Side-chain replacements in a nanobody against a Clostridioides difficile GerMN domain-containing protein

The target is a GerMN domain-containing protein from Clostridioides difficile, or possibly one domain of it: MYSFDVDKTDLIENKVDLNKIDENTLFEELQKLKVVPESAKLNSFTTKDIDGVKTGILDVSSDFTKSNLGSDAETLMLDSVARTYIKNMNVEQIKITVDGSNYESGHIVLEEGDYLK

The starting binder is a 125-residue nanobody: QVQLVESGGGSVQAGGSLRLSCAASGSISSFDVMGWFRQAPGKEREGVAALTTDDTYKYYANSVKGRFTVSLDNAKNTVYLQMNSLKPEDTALYYCAAVERYYGEALDPSEYAYWGQGTQVTVSA

Computed backbone of the complex, before any changes:
Amino acid sequence: MYSFDVDKTDLIENKVDLNKIDENTLFEELQKLKVVPESAKLNSFTTKDIDGVKTGILDVSSDFTKSNLGSDAETLMLDSVARTYIKNMNVEQIKITVDGSNYESGHIVLEEGDYLK
Amino acid sequence: QVQLVESGGGSVQAGGSLRLSCAASGSISSFDVMGWFRQAPGKEREGVAALTTDDTYKYYANSVKGRFTVSLDNAKNTVYLQMNSLKPEDTALYYCAAVERYYGEALDPSEYAYWGQGTQVTVSA
């Protein structure tokens, strides 16, 4: 599990014992770590091969983008989520969508071809 | 010491397109973020678009979202700004900037340490 430290502008690896590791338990644990807003929902997680790269498609609700974070902190939040799923879900990269559309917050735009690693 | 040189400015009618280039004199891998800023006469310099130098995250001002695209070519140490659907309000001197590490906001000009001299973009009605 990965969280972040805004003051250090860095990721923090957390060892967490989960009874079951899947897309839902990872999302819930990220909420407990305050990486992901507690009001956000995971709509779906699917995997596919994009240009030979195993990709996790992580679709979240709009509340996912409603953190009160600056650009640096939101970047770290997204990195924390991506690395958590890459480490635990046997994928090489993550695409985050918001209710089926490309991720867009008040700070960050992830376009159709943008993947997190 | 890395130097930044902008090019690609010019005059265009509203609805037109321009592509700006920012060539760095050395490797951009030491920078956390590079970006484009603009200043119209009598106005403060404002953030337009920026990206992390690993090409993962991109930041846009609300006024340019959907019209402007920032990108980079690591092999050429060059950052680009593709400006589409240009409006007279986009008329300004456009600057390229970079910094080793930013805190808070990627589009805040006070975060940036290295600046180009600027390239003029003029959009006529």

Numbering runs sequentially along each chain, without an antibody scheme. The site combines a helical face (target S71, D72, T75, L76, L78 and D79), strand residues T9 and L11, and loops containing G70 and much of the stretch from E104 to K117. The nanobody meets it with CDR2, CDR3 and framework residues Y60 and K65. All structures and binding changes described here are computational predictions, not observations. The starting design is the first running best.

1. The first mutant is A106K, in CDR3, where the alanine backbone hydrogen-bonds to target S71. The binder bearing A106K is predicted to underperform the running best. It cannot be placed reliably on the target, so its contacts are unknown. Lysine can in principle make the same backbone bond, which suggests that the charged side chain is what suits this spot poorly.

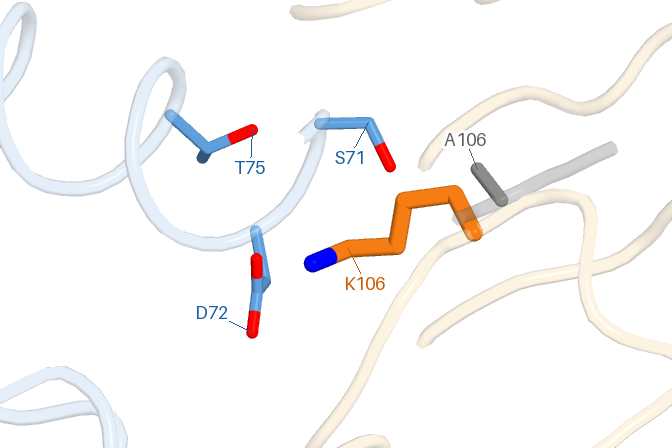
A106K beside target S71, D72 and T75, with the old side chain gray, the new one orange and target residues blue. Each close-up shows one of several predicted models, with close polar atoms joined by dashes; a bond that most other predictions lack is treated as absent in the text.

2. Next comes Y57H/Y102F/G104L. In CDR2, Y57 lies against target T75, L78, D79, I108, L110 and L116 and hydrogen-bonds to D79. In CDR3, Y102 rests on target S71 and D72, and G104 bonds to their backbone. Next to the running best, this variant is expected to bind worse. Its placement is uncertain. Histidine may cover the nonpolar patch less well than tyrosine, though any of the three replacements could be responsible.

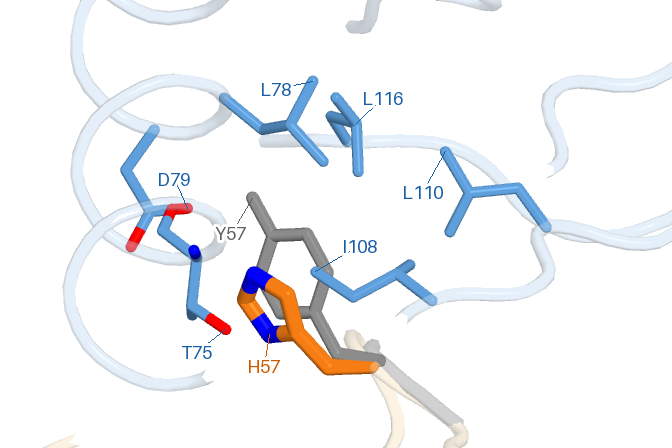
Y57H, laid onto the earlier pose, with target T75, L78, D79, I108, L110 and L116.

3. Y57E/Y59N/A106S alters Y57 and A106 together with CDR2 residue Y59, which leans on target S71 and I108 and hydrogen-bonds to target T75. With these replacements, the modelled association seems to deteriorate. No dependable binding geometry emerges. Both CDR2 rings are gone, and the glutamate would put a negative charge near target D79, so poorer packing and repulsion are both plausible.

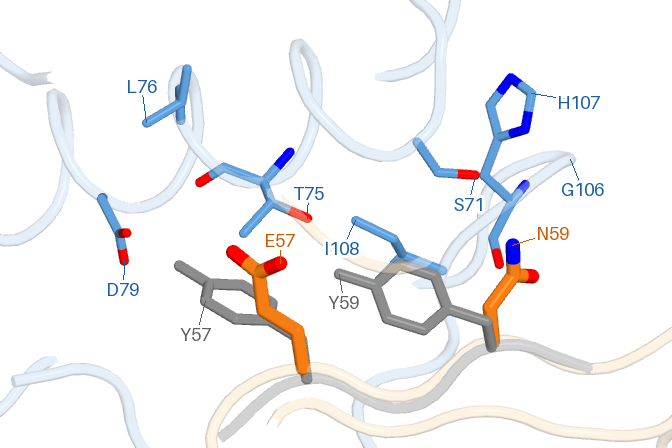
Y57E and Y59N, laid onto the earlier pose, with target S71, T75, D79 and I108.

4. In T56S/Y59M/E105D, the original T56 only grazes target L110, Y115 and L116, Y59 spans target S71, T75 and I108, and E105 hydrogen-bonds to target S71 and H107. Once these replacements are in place, the binder is predicted to bind more loosely. The model cannot settle on a pose. Methionine lacks the tyrosine hydroxyl, and aspartate has less reach than glutamate, so polar contacts may suffer.

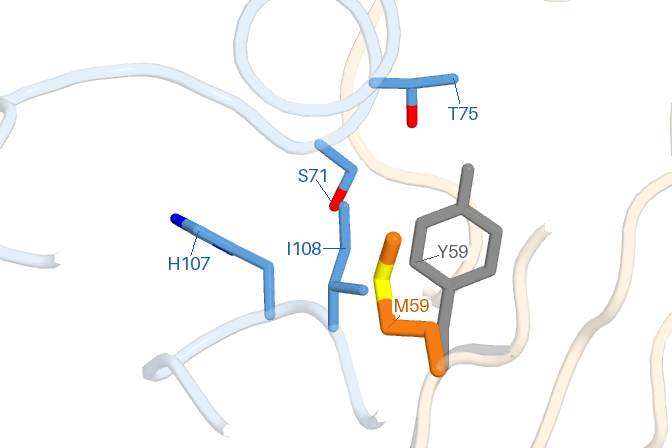
Y59M, laid onto the earlier pose, with target S71, T75, H107 and I108.

5. Y57L/R101Q/E105T changes the tyrosine beside target D79, the CDR3 arginine that touches and hydrogen-bonds to target T9, and the glutamate bonded to target S71 and H107. Against the running best, the variant loses on predicted affinity. Its new contacts are unresolved. Leucine is greasy but cannot offer D79 a side-chain hydrogen bond, and the shorter CDR3 residues may fall short of their partners.

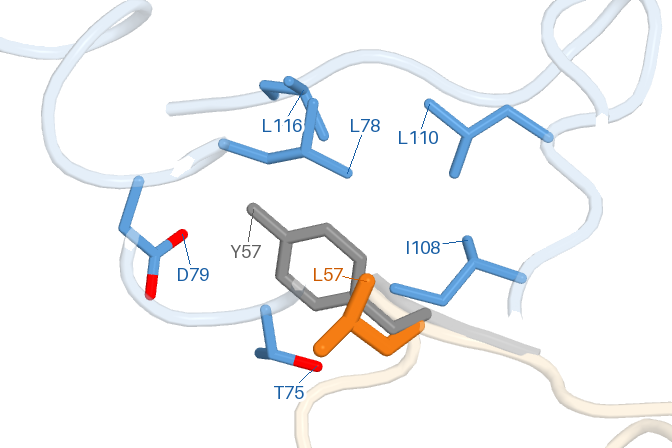
Y57L, laid onto the earlier pose, with target T75, L78, D79, I108, L110 and L116.

6. T56S/K58Y/Y59W stays within CDR2. Between the lightly engaged T56 and the Y59 ring on target I108, K58 pairs its backbone with target V109 and forms a salt bridge with target D114. The binder bearing these replacements underperforms the running best in the prediction, with no trustworthy pose. Tyrosine cannot make the salt bridge, and tryptophan may fit poorly between helix and loop.

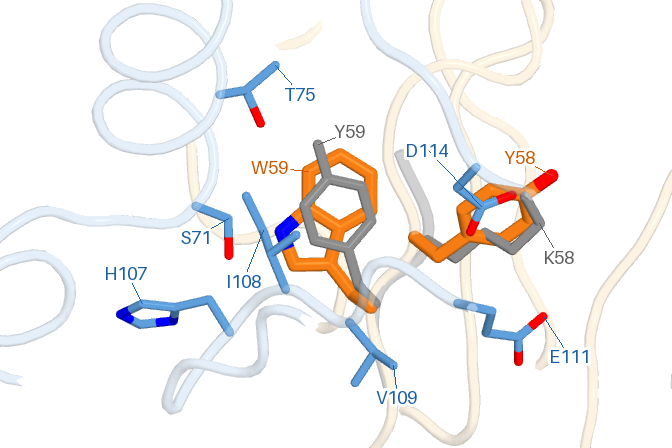
Y59W and K58Y, laid onto the earlier pose, with target T75, I108, V109 and D114.

7. Y57S/R101F/E105H revisits the residues facing target L78 and D79, target T9, and target S71 and H107, respectively. Next to the running best, this variant is computed to bind worse. Where it would sit is unclear. Serine keeps a hydroxyl but lacks the ring that carries it toward D79 and covers the nearby leucines, which is one possible cost.

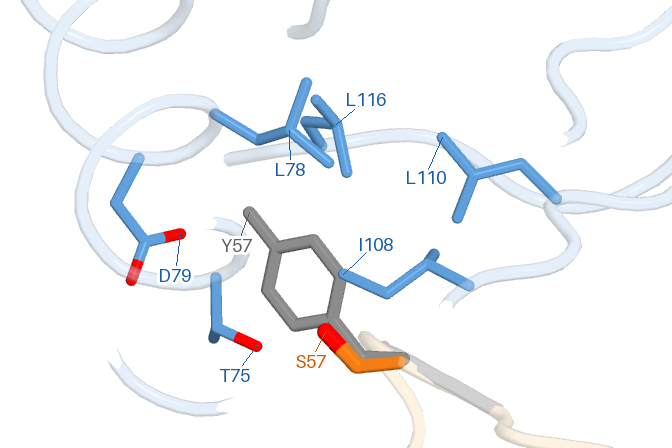
Y57S, laid onto the earlier pose, with target T75, L78, D79, I108, L110 and L116.

8. Y57H/Y59L/Y103F replaces both CDR2 tyrosines, which share target T75 and I108, and CDR3 residue Y103, which rests on target T9. With these replacements, the predicted association seems to deteriorate. The model gives no firm arrangement. All three positions lose their hydroxyl and the CDR2 pair also shrinks, so hydrogen bonding and fit may worsen together.

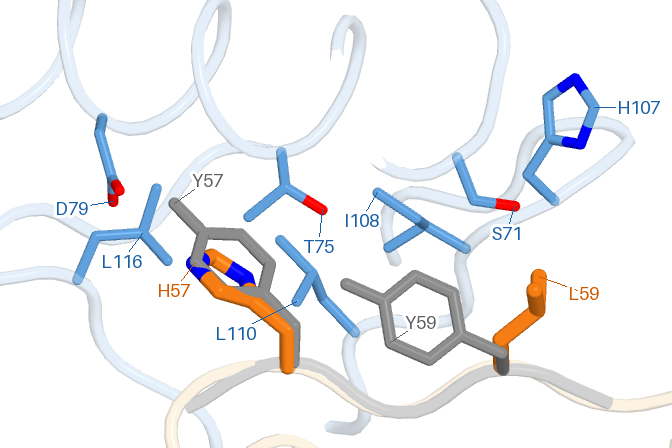
Y57H and Y59L, laid onto the earlier pose, with target S71, T75, D79 and I108.

9. Y57H/Y102S/E105H changes the tyrosine bonded to target D79, along with two CDR3 residues that contact target S71. Once they are replaced, the binder is expected to bind more loosely. Its orientation is undetermined. Y57H has now accompanied three different sets of replacements with the same result, which casts suspicion on it without isolating it.

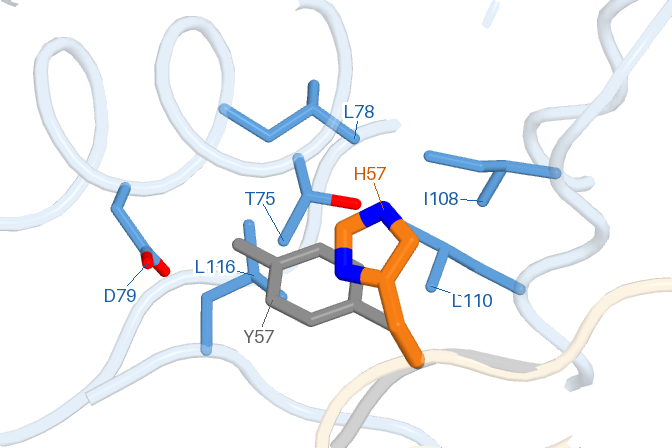
Y57H, laid onto the earlier pose, with target T75, L78, D79, I108, L110 and L116.

10. Y57W/R101Y/Y103L enlarges the ring lying among target L78, I108 and L116 and changes both CDR3 residues that touch target T9. Against the running best, the variant loses on computed affinity. No convincing complex is found. Tryptophan offers a hydrogen-bond donor, but in a different position from tyrosine's, so it may miss target D79. Disturbing the T9 contacts could matter just as much.

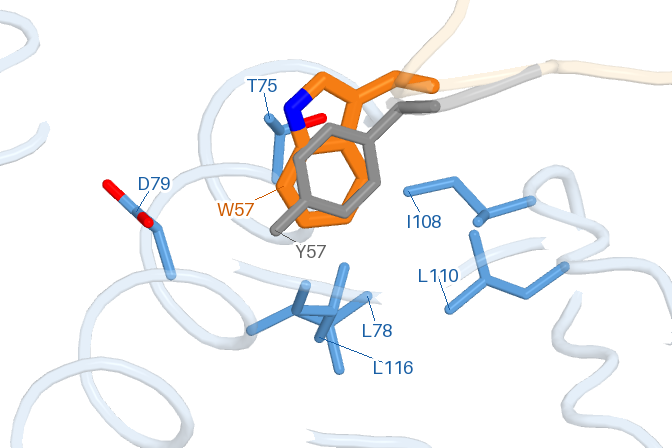
Y57W with target T75, L78, D79, I108, L110 and L116.

11. Y59G/R101Q/Y102F acts on the ring bonded to target T75, the arginine on target T9, and the ring over target S71 and D72. The binder bearing these replacements is modelled to underperform the running best, and its contacts cannot be read reliably. Glycine removes the whole side chain at 59 and makes the backbone more flexible, probably the most disruptive of these changes.

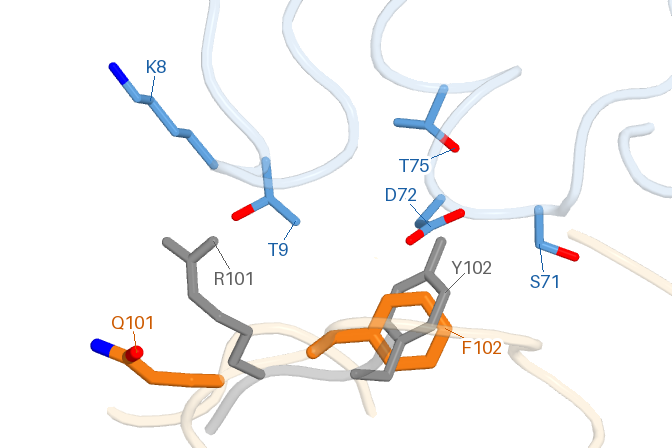
Y102F and R101Q, laid onto the earlier pose, with target T9, S71, D72 and T75.

12. Y59R/Y102R/Y103I replaces tyrosines that lie on target S71 and I108, target S71 and D72, and target T9, respectively. Next to the running best, the variant is predicted to bind worse. It has no well-defined pose. Arginines might seem suited to an acidic target, but position 59 faces uncharged residues, where a flexible cation may be a poor substitute for a ring.

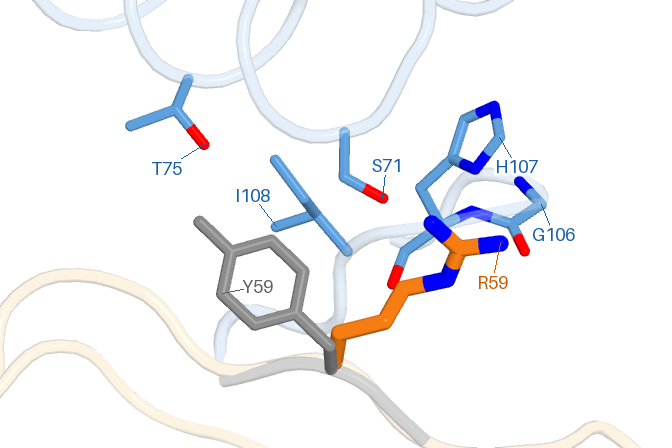
Y59R, laid onto the earlier pose, with target S71, T75, H107 and I108.

13. T56I/G104I/A106F puts larger nonpolar residues at three positions. T56 brushes target L110, Y115 and L116, while G104 and A106 use their backbones to bond to target S71 and, for G104, D72. With these replacements, the modelled association seems to improve, and this mutant becomes the running best. I56 now packs against target L116. F106 keeps the S71 bond and lies on target S71 and T75, while I104 keeps a backbone bond to target D72. Binder Y103 gains target T75 and L76, and binder K65 bonds to the backbone of target G106. Meanwhile binder Y102 leaves S71 and D72, and binder E105 loses its bond to target H107. Added nonpolar contact and a resettled CDR3 probably explain the gain, but no single replacement can be credited.

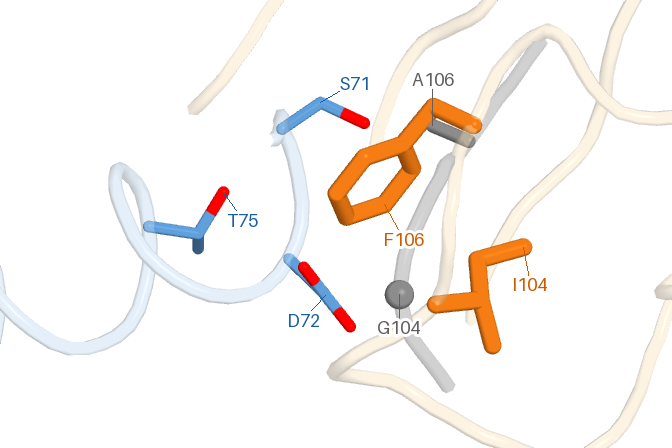
G104I and A106F with target S71, D72 and T75, the old binder laid onto the new pose.

14. D55N changes a CDR2 residue that has no steady contact with the target. Once it is in place, the binder is predicted to bind more tightly, and D55N is carried forward. N55 makes no steady contact either. Elsewhere, binder K65 settles against target E104 and binder I104 gains a backbone bond to target S71. Binder F106 leaves target T75, and binder E111 approaches the like-charged target D72. These mixed shifts do not clearly explain the result. Removing a negative charge may ease longer-range repulsion from the acidic target.

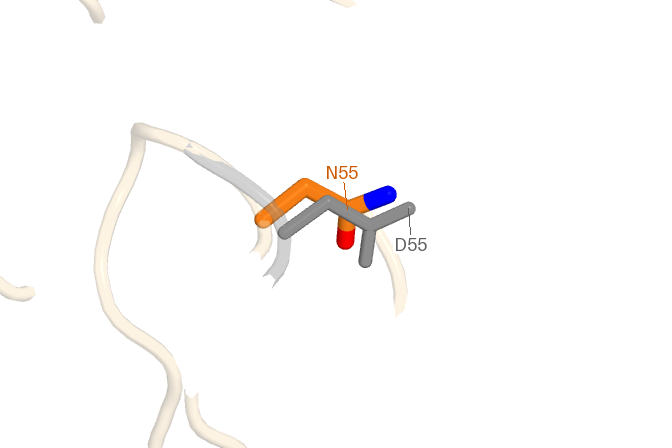
D55N, with no target residue close enough to be drawn.

15. E100K/L107G/A113D lies wholly in CDR3. Binder L107 just reaches target H107, while E100 and A113 have no steady partners. Against the running best, the variant wins on predicted affinity and takes its place. None of the new residues contacts the target steadily. The binder Y60 backbone gains a bond to target H107, and two earlier contacts return: binder I56 on target L116, and binder Y57 bonding to the target D79 backbone. Y57 loses target L110, binder K65 its bond to target S105, and binder E105 its contact with target G70. The benefit is presumably indirect, through loop shape or charge, and cannot be divided among the replacements.

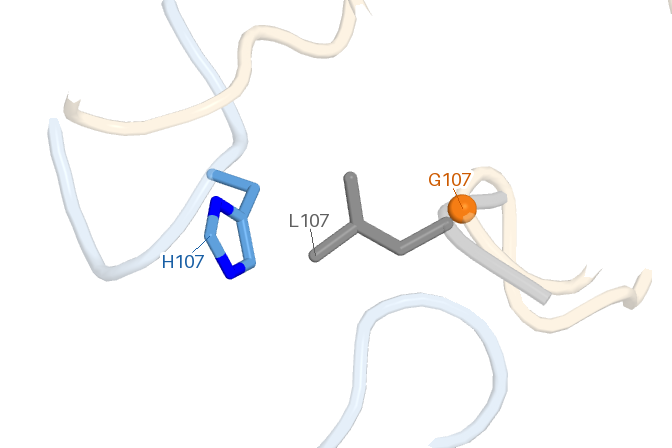
Binder replacement L107G beside target H107.

16. Y57H/Y103W/E105H is made on this new running best. Y57 still spans the patch around target L78 and D79. Y103 now lies on target T9, T75, L76 and D79 and hydrogen-bonds to D79, while E105 bonds to target S71 near the like-charged D72. The binder bearing these replacements is predicted to underperform the running best by a wide margin. No reliable pose remains. Any relief of repulsion at 105 may be outweighed by losing its S71 bonds or replacing both tyrosines that hold D79.

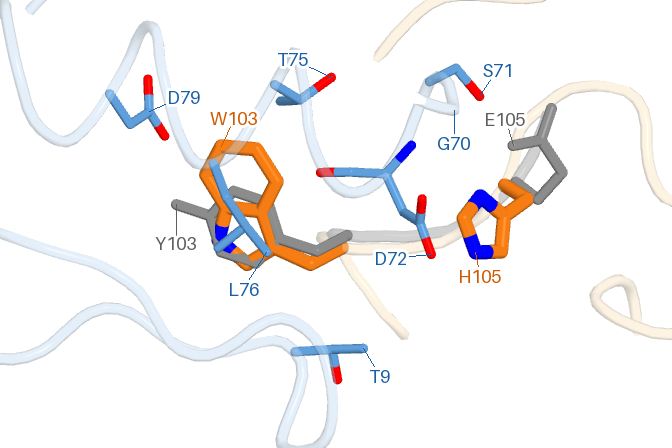
Y103W and E105H, laid onto the earlier pose, with target T9, S71, D72, T75, L76 and D79.

17. K58D/Y103F/E105D changes the lysine paired with target D114, a tyrosine bonded to target D79, and the glutamate bonded to target S71. Next to the running best, this variant is expected to bind far worse. Its geometry is uncertain. The charge reversal would turn a salt bridge into repulsion, and phenylalanine has no hydroxyl for D79, so the costs may add up.

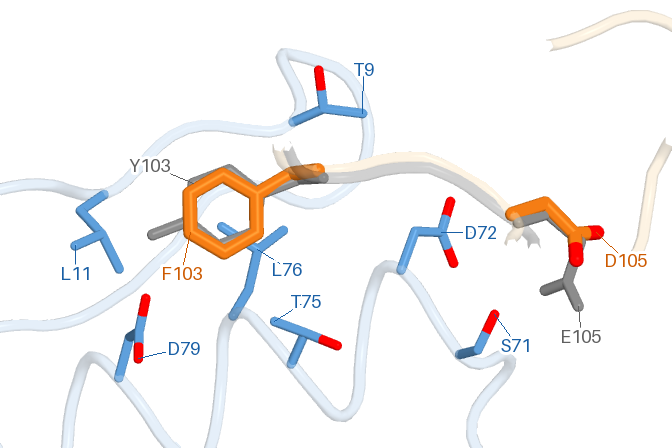
Y103F and E105D, laid onto the earlier pose, with target T9, S71, D72, T75, L76 and D79.

18. Y59I/Y102F/Y103G replaces Y59, on target S71, T75 and I108, Y102, now only skimming target T75 and D79, and Y103, which links target T9 to the helix. With these replacements, the predicted association seems to deteriorate sharply. The model cannot position the binder with confidence. Losing the well-engaged rings at 59 and 103 is a likelier cause than the mild change at 102.

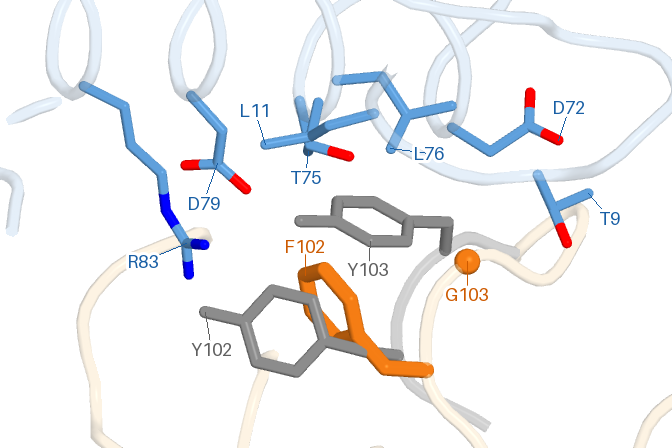
Y103G and Y102F with target T9, D72, T75, L76 and D79.

The overall best is mutant 15, which carries D55N/T56I/E100K/G104I/A106F/L107G/A113D. It is predicted to bind far better than the starting design, with a confidently modelled interface.

Its sequence is: QVQLVESGGGSVQAGGSLRLSCAASGSISSFDVMGWFRQAPGKEREGVAALTTDNIYKYYANSVKGRFTVSLDNAKNTVYLQMNSLKPEDTALYYCAAVKRYYIEFGDPSEYDYWGQGTQVTVSA

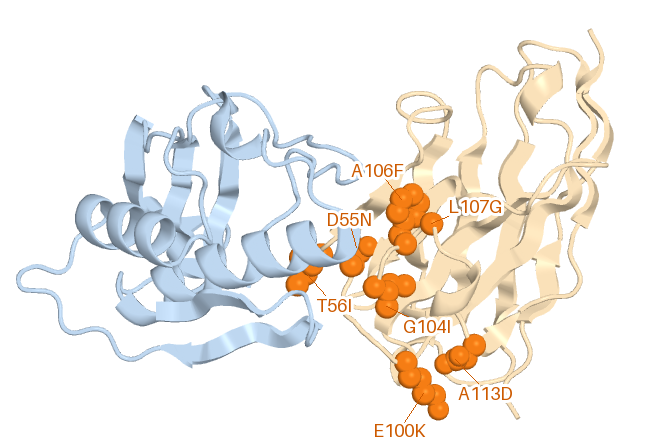
The whole final complex, with the target pale blue, the binder pale orange and side chains that differ from the start shown as orange spheres.

For this target, the predictions favor tyrosines at binder positions 57, 59 and 103. Their rings cover the helix around target T75 and its nonpolar neighbors, while they hydrogen-bond to target D79 (Y57 and Y103) or T75 (Y59). Along the target loop, the favored arrangement has binder K58 pairing with target V109 and D114, Y60 meeting target H107 and V109, and K65 forming a salt bridge with target E104. Binder residues 104 to 106 hold target S71 and D72, largely through backbone bonds, with glutamate retained at 105.

The predictions also favor, as a set, larger nonpolar residues at binder positions 56, 104 and 106, with I56 ending up on target L116 and F106 on target H107. Away from direct contact, they favor asparagine over aspartate at 55, and K100, G107 and D113 together. They argue against lysine at 106 and against replacing the three tyrosines, K58 or E105. Those five positions were only changed alongside others, so their individual importance remains an inference.